# Reading a minibinder's interface with CbpM

The binder covers a helical surface near the C-terminal end of the chaperone modulator CbpM from Micromonosporaceae, together with the tail that follows. Leucines, isoleucines and valines line this surface, bordered by charged residues, and the tail is rich in arginine and proline.

Target sequence: MPYTLVRSAKTARLSLDAFAADADVHPELLRRLVNLGLIDPYVDSAGQFWFSPTQLSTLARARRLHDGLGLNYAAVGIVLDLLARIDELEAAVRSGRRPARRSPPWT

Starting binder, 73 residues in three helices: MDDDDLVDDVFDELADIKDELERLAKKDDPNAAVFRAFAEKIKEILSERSARDAKALLAKIREFREGLEKFVN

Here is the predicted structure of the unmutated complex.
């Protein structure tokens, strides 16, 4: 296959197997993380997954929560959404503006 | 909006989050202790009368967030 065109300075150039190797994770775990929505690869017109090296930090965050809190990866997603919601509430109190009312992240 | 209305709104949101964490703690035994611990920390904020002050509330929310961020950074 010819090379994939670069879409930005840090484009998705790594196949699933290459990204898993760079991250030192089993490819099956990486497939699970994609299915859970924790890593969002570029999908080309043929349906093939391509990862950016910058997504290594996204995977590392998920792994640290999994390892540090003893959570399965579905629950890691819930905790990441909790952090995002807490950030919004902090900003609301700081700015004096009503928070955007929304459902808890897991509903 | 004054500070009391804002604090009430934020308390309502925190209570909703606590309730969902408690439901998750009952249904997911491998993760139950983590969700229960988070729910208990939020319950502490909700029970603290001094947290009805916006500055105190901000400090409590920030403290909770920082405790979670230790595992992300």
């Amino acid at each position: 296959m010819p090379y994939t065109l670069v879409r930005s300075a840090k484009t998705a150039r790594l196949s699933l197997d290459a990204f898993a190797a760079d991250a030192d994770v089993h490819p099956e775990l990486l497939r699970r993380l994609v299915n859970l929505g924790l890593i969002d690869p570029y999908v080309d017109s043929a349906g093939q997954f391509w990862f950016s090296p910058t997504q290594l930090s996204t995977l590392a965050r998920a792994r640290r929560l999994h390892d540090g809190l003893g959570l399965n990866y579905a629950a890691v997603g819930i905790v990441l959404d909790l952090l995002a919601r807490i950030d919004e509430l902090e900003a609301a109190v700081r700015s004096g503006r009503r928070p955007a009312r929304r459902s808890p992240p897991w509903t | 909006m004054d500070d009391d209305d804002l604090v009430d709104d934020v308390f309502d949101e925190l209570a909703d989050i606590k309730d969902e964490l408690e439901r998750l703690a009952k249904k997911d035994d491998p993760n139950a202790a983590v969700f229960r611990a988070f729910a208990e920390k939020i319950k502490e904020i909700l029970s603290e009368r001094s947290a009805r002050d916006a500055k105190a509330l901000l400090a409590k929310i920030r403290e909770f967030r920082e405790g979670l961020e230790k595992f992300v950074n």

Every structure here is modelled, and every judgment of binding is computed rather than measured. Each variant is built on and compared with the reference, the leading design at that point. Substituted residues always belong to the binder, and their contact partners to the target.

## D5E/D9G/V72I

Q: Asp5 has no steady partner, Asp9 touches Pro99 and forms a salt bridge with Arg98, and Val72 meets Arg61, Arg64 and Leu65. Is the D5E/D9G/V72I variant predicted to be less sticky toward the target?

A: No, about equally sticky in the model, so the reference stays. Glu5 and Gly9 only graze Arg98, while Ile72 keeps Leu65 and a backbone hydrogen bond to Arg64. The lost salt bridge may be dispensable, as exposed ion pairs often are.

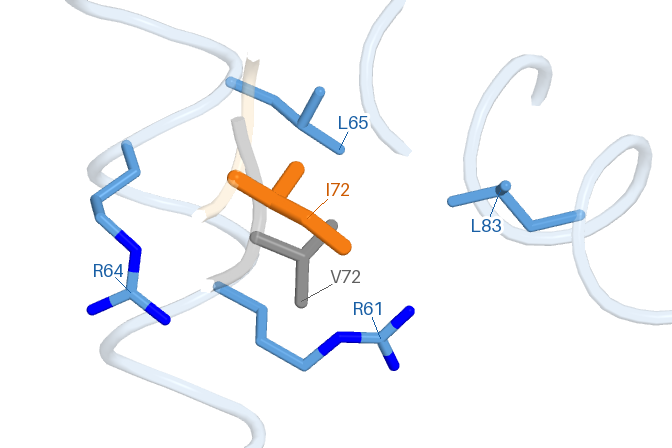
V72I beside target Arg61, Arg64 and Leu65, with the old side chain gray, the new one orange and target residues blue. Here and below, any dashes link polar atoms that lie close in one sampled model; the description keeps to bonds found in a majority of the models.

## N31R/F64I/R65M

Q: Asn31 touches Leu71 and Ala75 and hydrogen-bonds to Asn72's backbone. Phe64 and Arg65 lie against Ile86, and Arg65 also pairs with Asp87 and Glu90. Is N31R/F64I/R65M a stronger or weaker predicted binder than the reference?

A: Far weaker in the prediction, with no reliable placement on the target. Methionine cannot form salt bridges, isoleucine covers less than phenylalanine, and arginine may crowd position 31. Any could contribute.

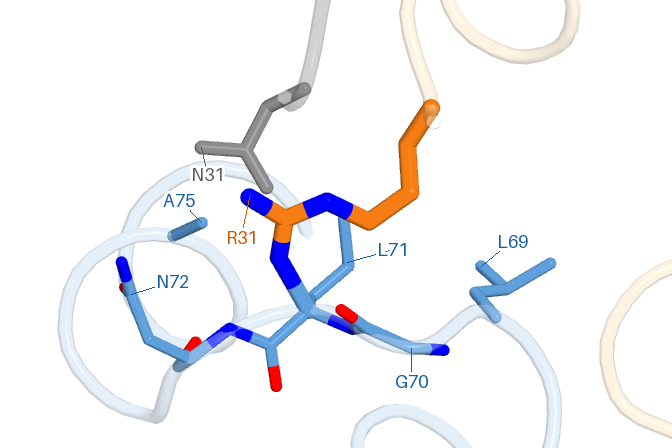
N31R near target Leu71, Asn72 and Ala75.

## L21F/V34W/E69M

Q: Leu21 has no steady partner, Val34 rests against Leu71, and Glu69 sits near the like-charged Asp87. Does L21F/V34W/E69M leave predicted binding unchanged?

A: No, predicted binding falls sharply, and the complex becomes uncertain. The added rings may be too bulky, outweighing any relief of charge repulsion.

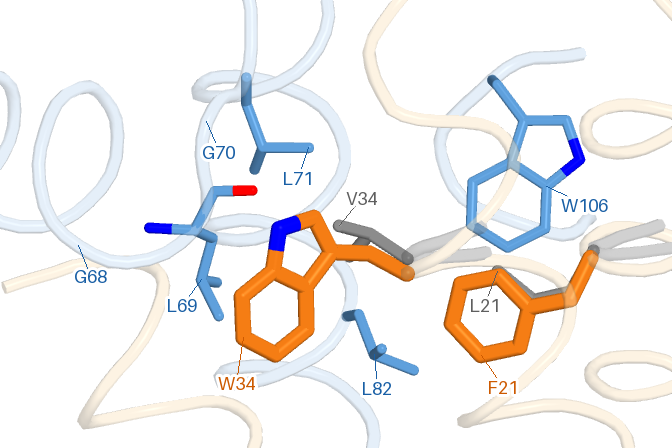
V34W and L21F laid onto the earlier design's pose, with target Leu71, Leu82 and Trp106.

## L6F/D12Y/V72L

Q: Leu6 lies against Gly96, Asp12 brushes Arg101, and Val72 meets Arg61, Arg64 and Leu65. What is the computed verdict on L6F/D12Y/V72L?

A: Strongly detrimental, with no dependable binding arrangement modelled. A rigid ring may fit poorly against the backbone at Gly96, though the other substitutions could also be responsible.

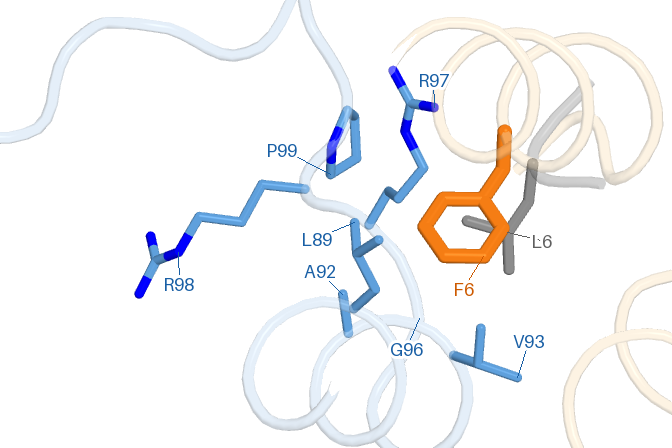
L6F near target Val93, Gly96 and Arg98.

## N31S/I61L/F71Y

Q: Asn31 contacts Leu71, Asn72 and Ala75, Ile61 touches Glu90, and Phe71 covers Gly68 and Leu69. Does N31S/I61L/F71Y make the modelled binder less sticky?

A: No, it is predicted to be stickier and becomes the reference. Leu61 reaches Ile86 and Leu89 as well as Glu90, Ser31 makes only light contact, and Tyr71 stays on Leu69. Binder Phe64 also gains target Leu82. Leucine's shape plausibly suits this nonpolar stretch, but the substitutions share the credit.

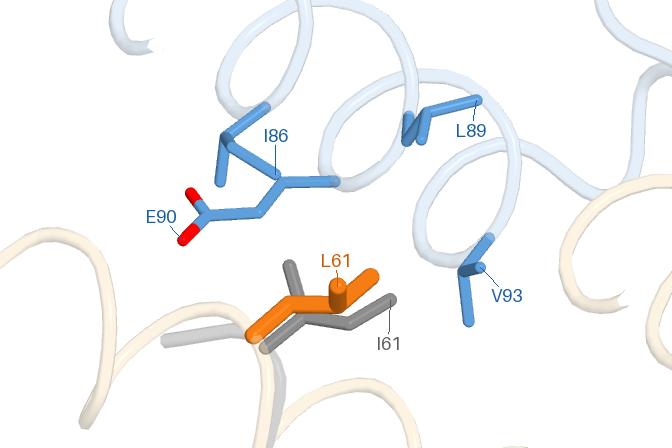
I61L with target Ile86, Leu89 and Glu90.

## L6V/F38L/V72I

Q: Leu6 now touches Ala92, Val93 and Gly96, Phe38 covers Val79 and Leu82, and Val72 meets Arg61 and Leu65. Is L6V/F38L/V72I predicted to bind more strongly or more weakly?

A: More strongly in the model, and these substitutions are carried forward too. Val6 adds Arg97 and Arg98, Ile72 has the backbone hydrogen bond to Arg64, and Leu38 only skims its partners. Binder Ile17 gains target Leu82, and binder Leu68 gains target Val79. Smaller side chains at 6 and 38 may let the helices settle closer.

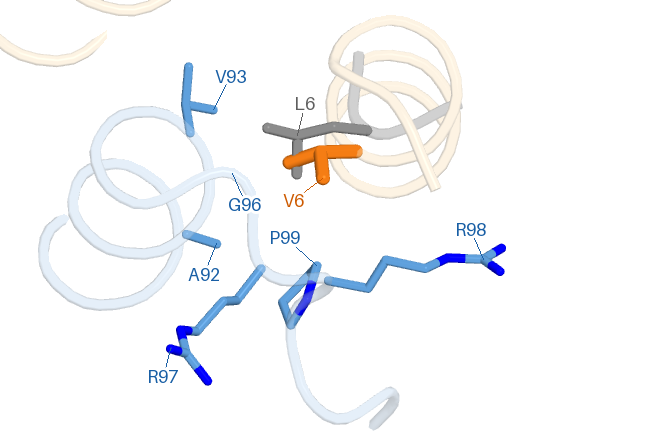
L6V with target Ala92, Val93, Gly96, Arg97 and Arg98.

## E13I/L61R/E69G

Q: Glu13 touches Leu89 and forms salt bridges with Arg85 and Arg101. Leu61 meets Ile86, Leu89 and Glu90, and Glu69 grazes Leu83. Does E13I/L61R/E69G leave computed binding unchanged?

A: No, computed binding drops steeply, and no trustworthy complex emerges. Removing the arginines' acidic partner and placing a charge on a nonpolar patch are both likely costs. Glycine may also loosen the helix.

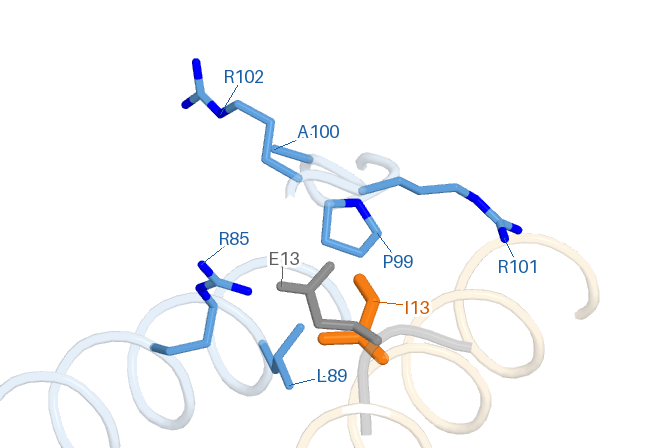
E13I near target Arg85, Leu89 and Arg101.

## D9N/L38I/R65H

Q: Asp9 pairs with Arg98 and touches Pro99, Leu38 skims Val79 and Leu82, and Arg65 touches Leu83 and pairs with Glu90. What is the predicted verdict on D9N/L38I/R65H?

A: Detrimental in the model. Asn9 touches Arg98 without a salt bridge, and Ile38 meets Leu82. His65 lies along Leu83 and Ile86 and hydrogen-bonds to Asp87, but loses Glu90. Binder Phe64 and Leu68 also shed contacts. Since the variant carrying D9G held level, positions 38 and 65 are likelier causes.

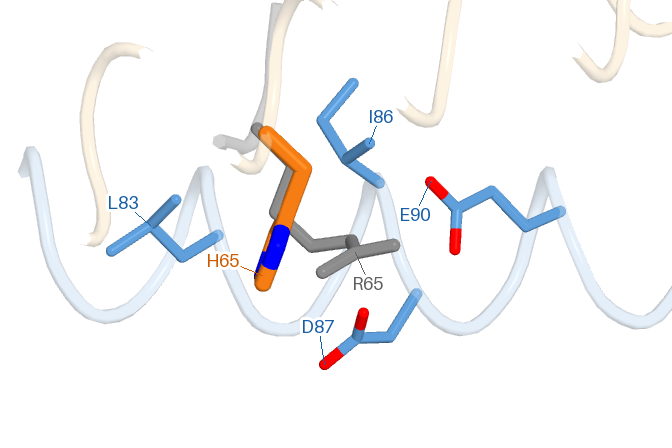
R65H with target Leu83, Ile86, Asp87 and Glu90.

## S31E/L38R/N73Q

Q: All three original residues make light contacts: Ser31 with Leu71, Asn72 and Ala75, Leu38 with Val79 and Leu82, and Asn73 with Arg61 and Arg64. Is S31E/L38R/N73Q expected to be less sticky?

A: Yes, much less sticky by prediction, and its position on the target is unresolved. Even light contacts can be sheltered from water, so charges at 31 and 38 may be costly to bury.

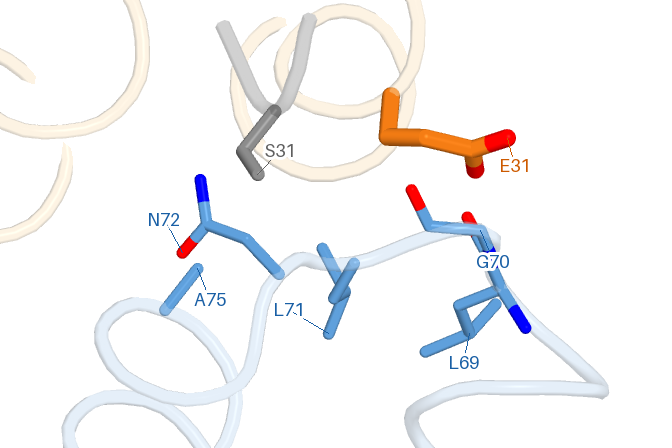
S31E laid onto the earlier design's pose, with target Leu71, Asn72 and Ala75.

## D12E/L14F/F35K

Q: Asp12 brushes Arg101, Leu14 rests against Leu89, and Phe35 covers Ala75 and Ile78. Is D12E/L14F/F35K a stronger or weaker binder in the model?

A: Much weaker as modelled, without a credible docking arrangement. Lysine is a poor replacement for a ring on a nonpolar surface, and Phe14 may overfill its space.

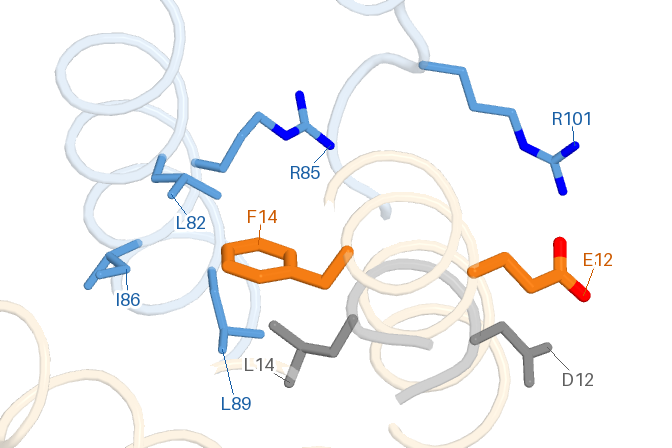
L14F and D12E near target Arg85, Leu89 and Arg101.

## D12N/I17M/L21D

Q: Asp12 brushes Arg101, Ile17 touches Leu82 and Trp106, and Leu21 grazes Leu82. Does D12N/I17M/L21D leave expected binding unchanged?

A: No, expected binding goes far down, and the model cannot place the binder reliably. Aspartate beside Leu82 is a plausible cause, and it could also disturb the binder's own core.

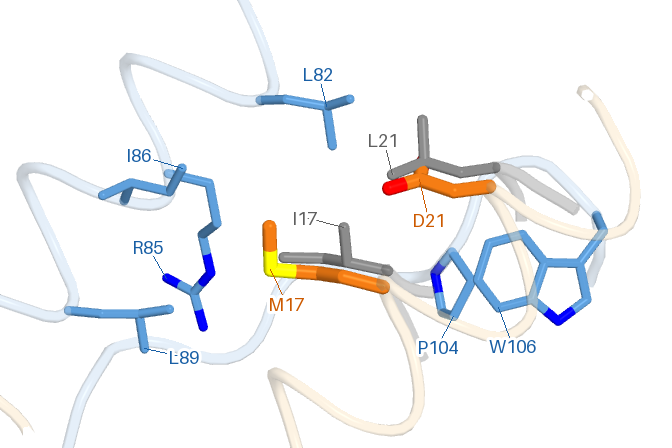
I17M and L21D near target Leu82 and Trp106.

## L14V/R62Y/I72Y

Q: Leu14 rests against Leu89, Arg62 sits near the like-charged Arg94, and Ile72 meets Arg61, Arg64 and Leu65. What verdict is predicted for L14V/R62Y/I72Y?

A: Strongly detrimental in the calculation. Val14 hardly reaches Leu89, Tyr62 touches Glu90, and Tyr72 keeps its neighbours but loses the backbone hydrogen bond to Arg64. Binder Val6 also leaves target Ala92, Gly96 and Arg97. A gap at 14 or extra bulk at 72 may shift the binder.

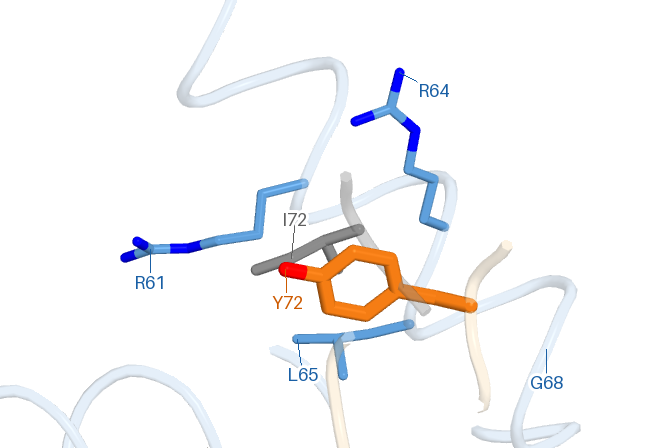
I72Y with target Arg61, Arg64 and Leu65, the old binder laid onto the new pose.

## E13D/L14V/L24H

Q: Glu13 pairs with Arg85 and Arg101, both it and Leu14 touch Leu89, and Leu24 meets Ile78 and Trp106. Does E13D/L14V/L24H make the binder less sticky in the prediction?

A: Yes, far less sticky as predicted. Asp13 stays on Leu89 but loses its salt bridges, Val14 again scarcely reaches Leu89, and His24 keeps only Ile78. Binder Glu20 also loses target Trp106. Reach seems to matter, since aspartate preserves the charge but not the pairing.

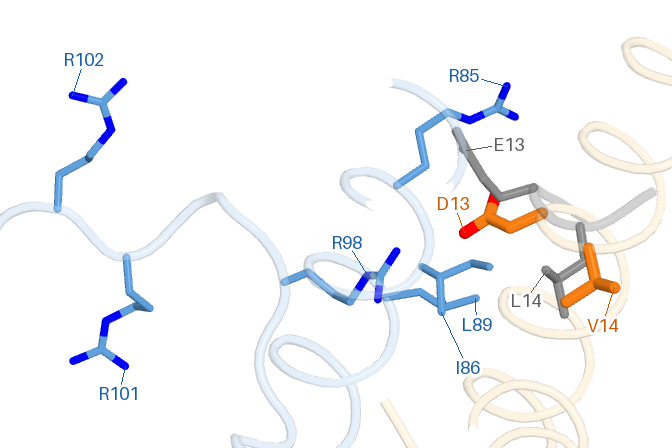
E13D and L14V with target Arg85, Leu89 and Arg101.

## E20K/S31P/L68K

Q: Glu20 touches Trp106 and Thr107, Ser31 lightly meets Leu71, Asn72 and Ala75, and Leu68 covers Val79 and Leu83. Is E20K/S31P/L68K computed to be stronger or weaker?

A: Far weaker by computation. Lys20 keeps only Trp106, Pro31 sits against Leu71 and Ala75, and Lys68 loses Val79. Binder Leu61 also slips off target Ile86 and Leu89. Lysine probably suits neither the nonpolar site at 68 nor the arginine-rich surroundings of 20.

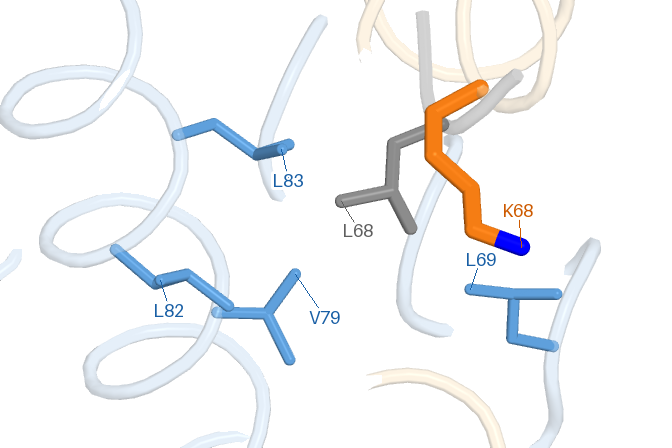
L68K with target Val79, Leu82 and Leu83.

## D16S/V34I/L68F

Q: Asp16 forms a salt bridge with Arg101, Val34 rests against Leu71, and Leu68 covers Val79 and Leu83. Does D16S/V34I/L68F leave modelled binding unchanged?

A: Yes, predicted binding is about the same, and the reference stays. Ser16 has no steady partner, Ile34 keeps Leu71, and Phe68 adds Leu69 to the existing contacts. Position 68 appears to accept a larger nonpolar group. The lost salt bridge is either minor or offset, perhaps by a new one between binder Arg62 and target Glu90.

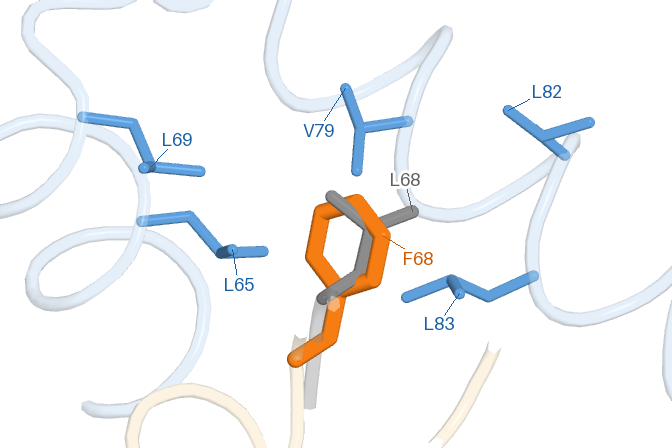
L68F with target Leu69, Val79 and Leu83.

## E13R/V34L/L61F

Q: Glu13 pairs with Arg85 and Arg101, Val34 rests against Leu71, and Leu61 meets Ile86, Leu89 and Glu90. What is the modelled verdict on E13R/V34L/L61F?

A: Detrimental to predicted binding. Leu34 and Phe61 keep the same partners. Arg13 touches Leu89 and Pro99 and hydrogen-bonds to Ala100's backbone, but loses the salt bridges and approaches the like-charged Arg102. Charge reversal is the likeliest cost, perhaps softened by binder Glu20 pairing with target Arg85.

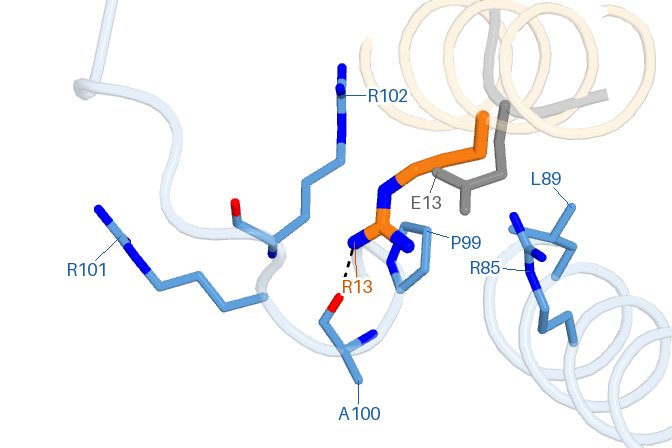
E13R with target Arg85, Arg101 and Arg102.

## What the target asks of a binder

The best design overall carries L6V/N31S/F38L/I61L/F71Y/V72I. It is predicted to bind far better than the start, with a confidently modelled interface.

Final binder: MDDDDVVDDVFDELADIKDELERLAKKDDPSAAVFRALAEKIKEILSERSARDAKALLAKLREFREGLEKYIN

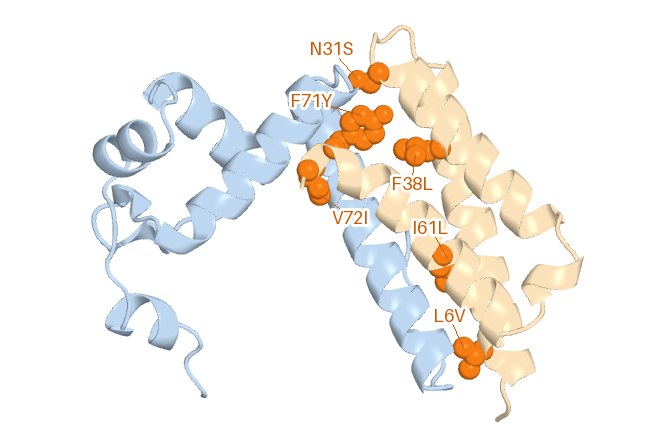
The whole final complex, with the target pale blue, the binder pale orange and side chains that differ from the start as orange spheres.

Because substitutions always come in groups, preferences at single positions are inferences. The predictions favor a continuous nonpolar face. Binder Leu14, Leu61 and Phe64 cover the region around target Ile86 and Leu89. Binder Ile17, Leu24 and Phe35 cover target Ile78, Leu82 and Trp106 between them, while binder leucine or phenylalanine at 68 meets target Val79 and Leu83.

Toward the edges, the predictions favor compact binder residues: valine at 6, serine at 31, leucine at 38, and valine or isoleucine at 34 and 72. Among the binder's charges, they favor Glu13 reaching target Arg85 and Arg101, and Arg65 reaching target Glu90. The salt bridges from binder Asp9 and Asp16 look more expendable.

The predictions argue against charges at binder positions 21, 31, 35, 38, 61 and 68, large rings at 6, 34 and 72, and shortening the side chains at 13 or 14.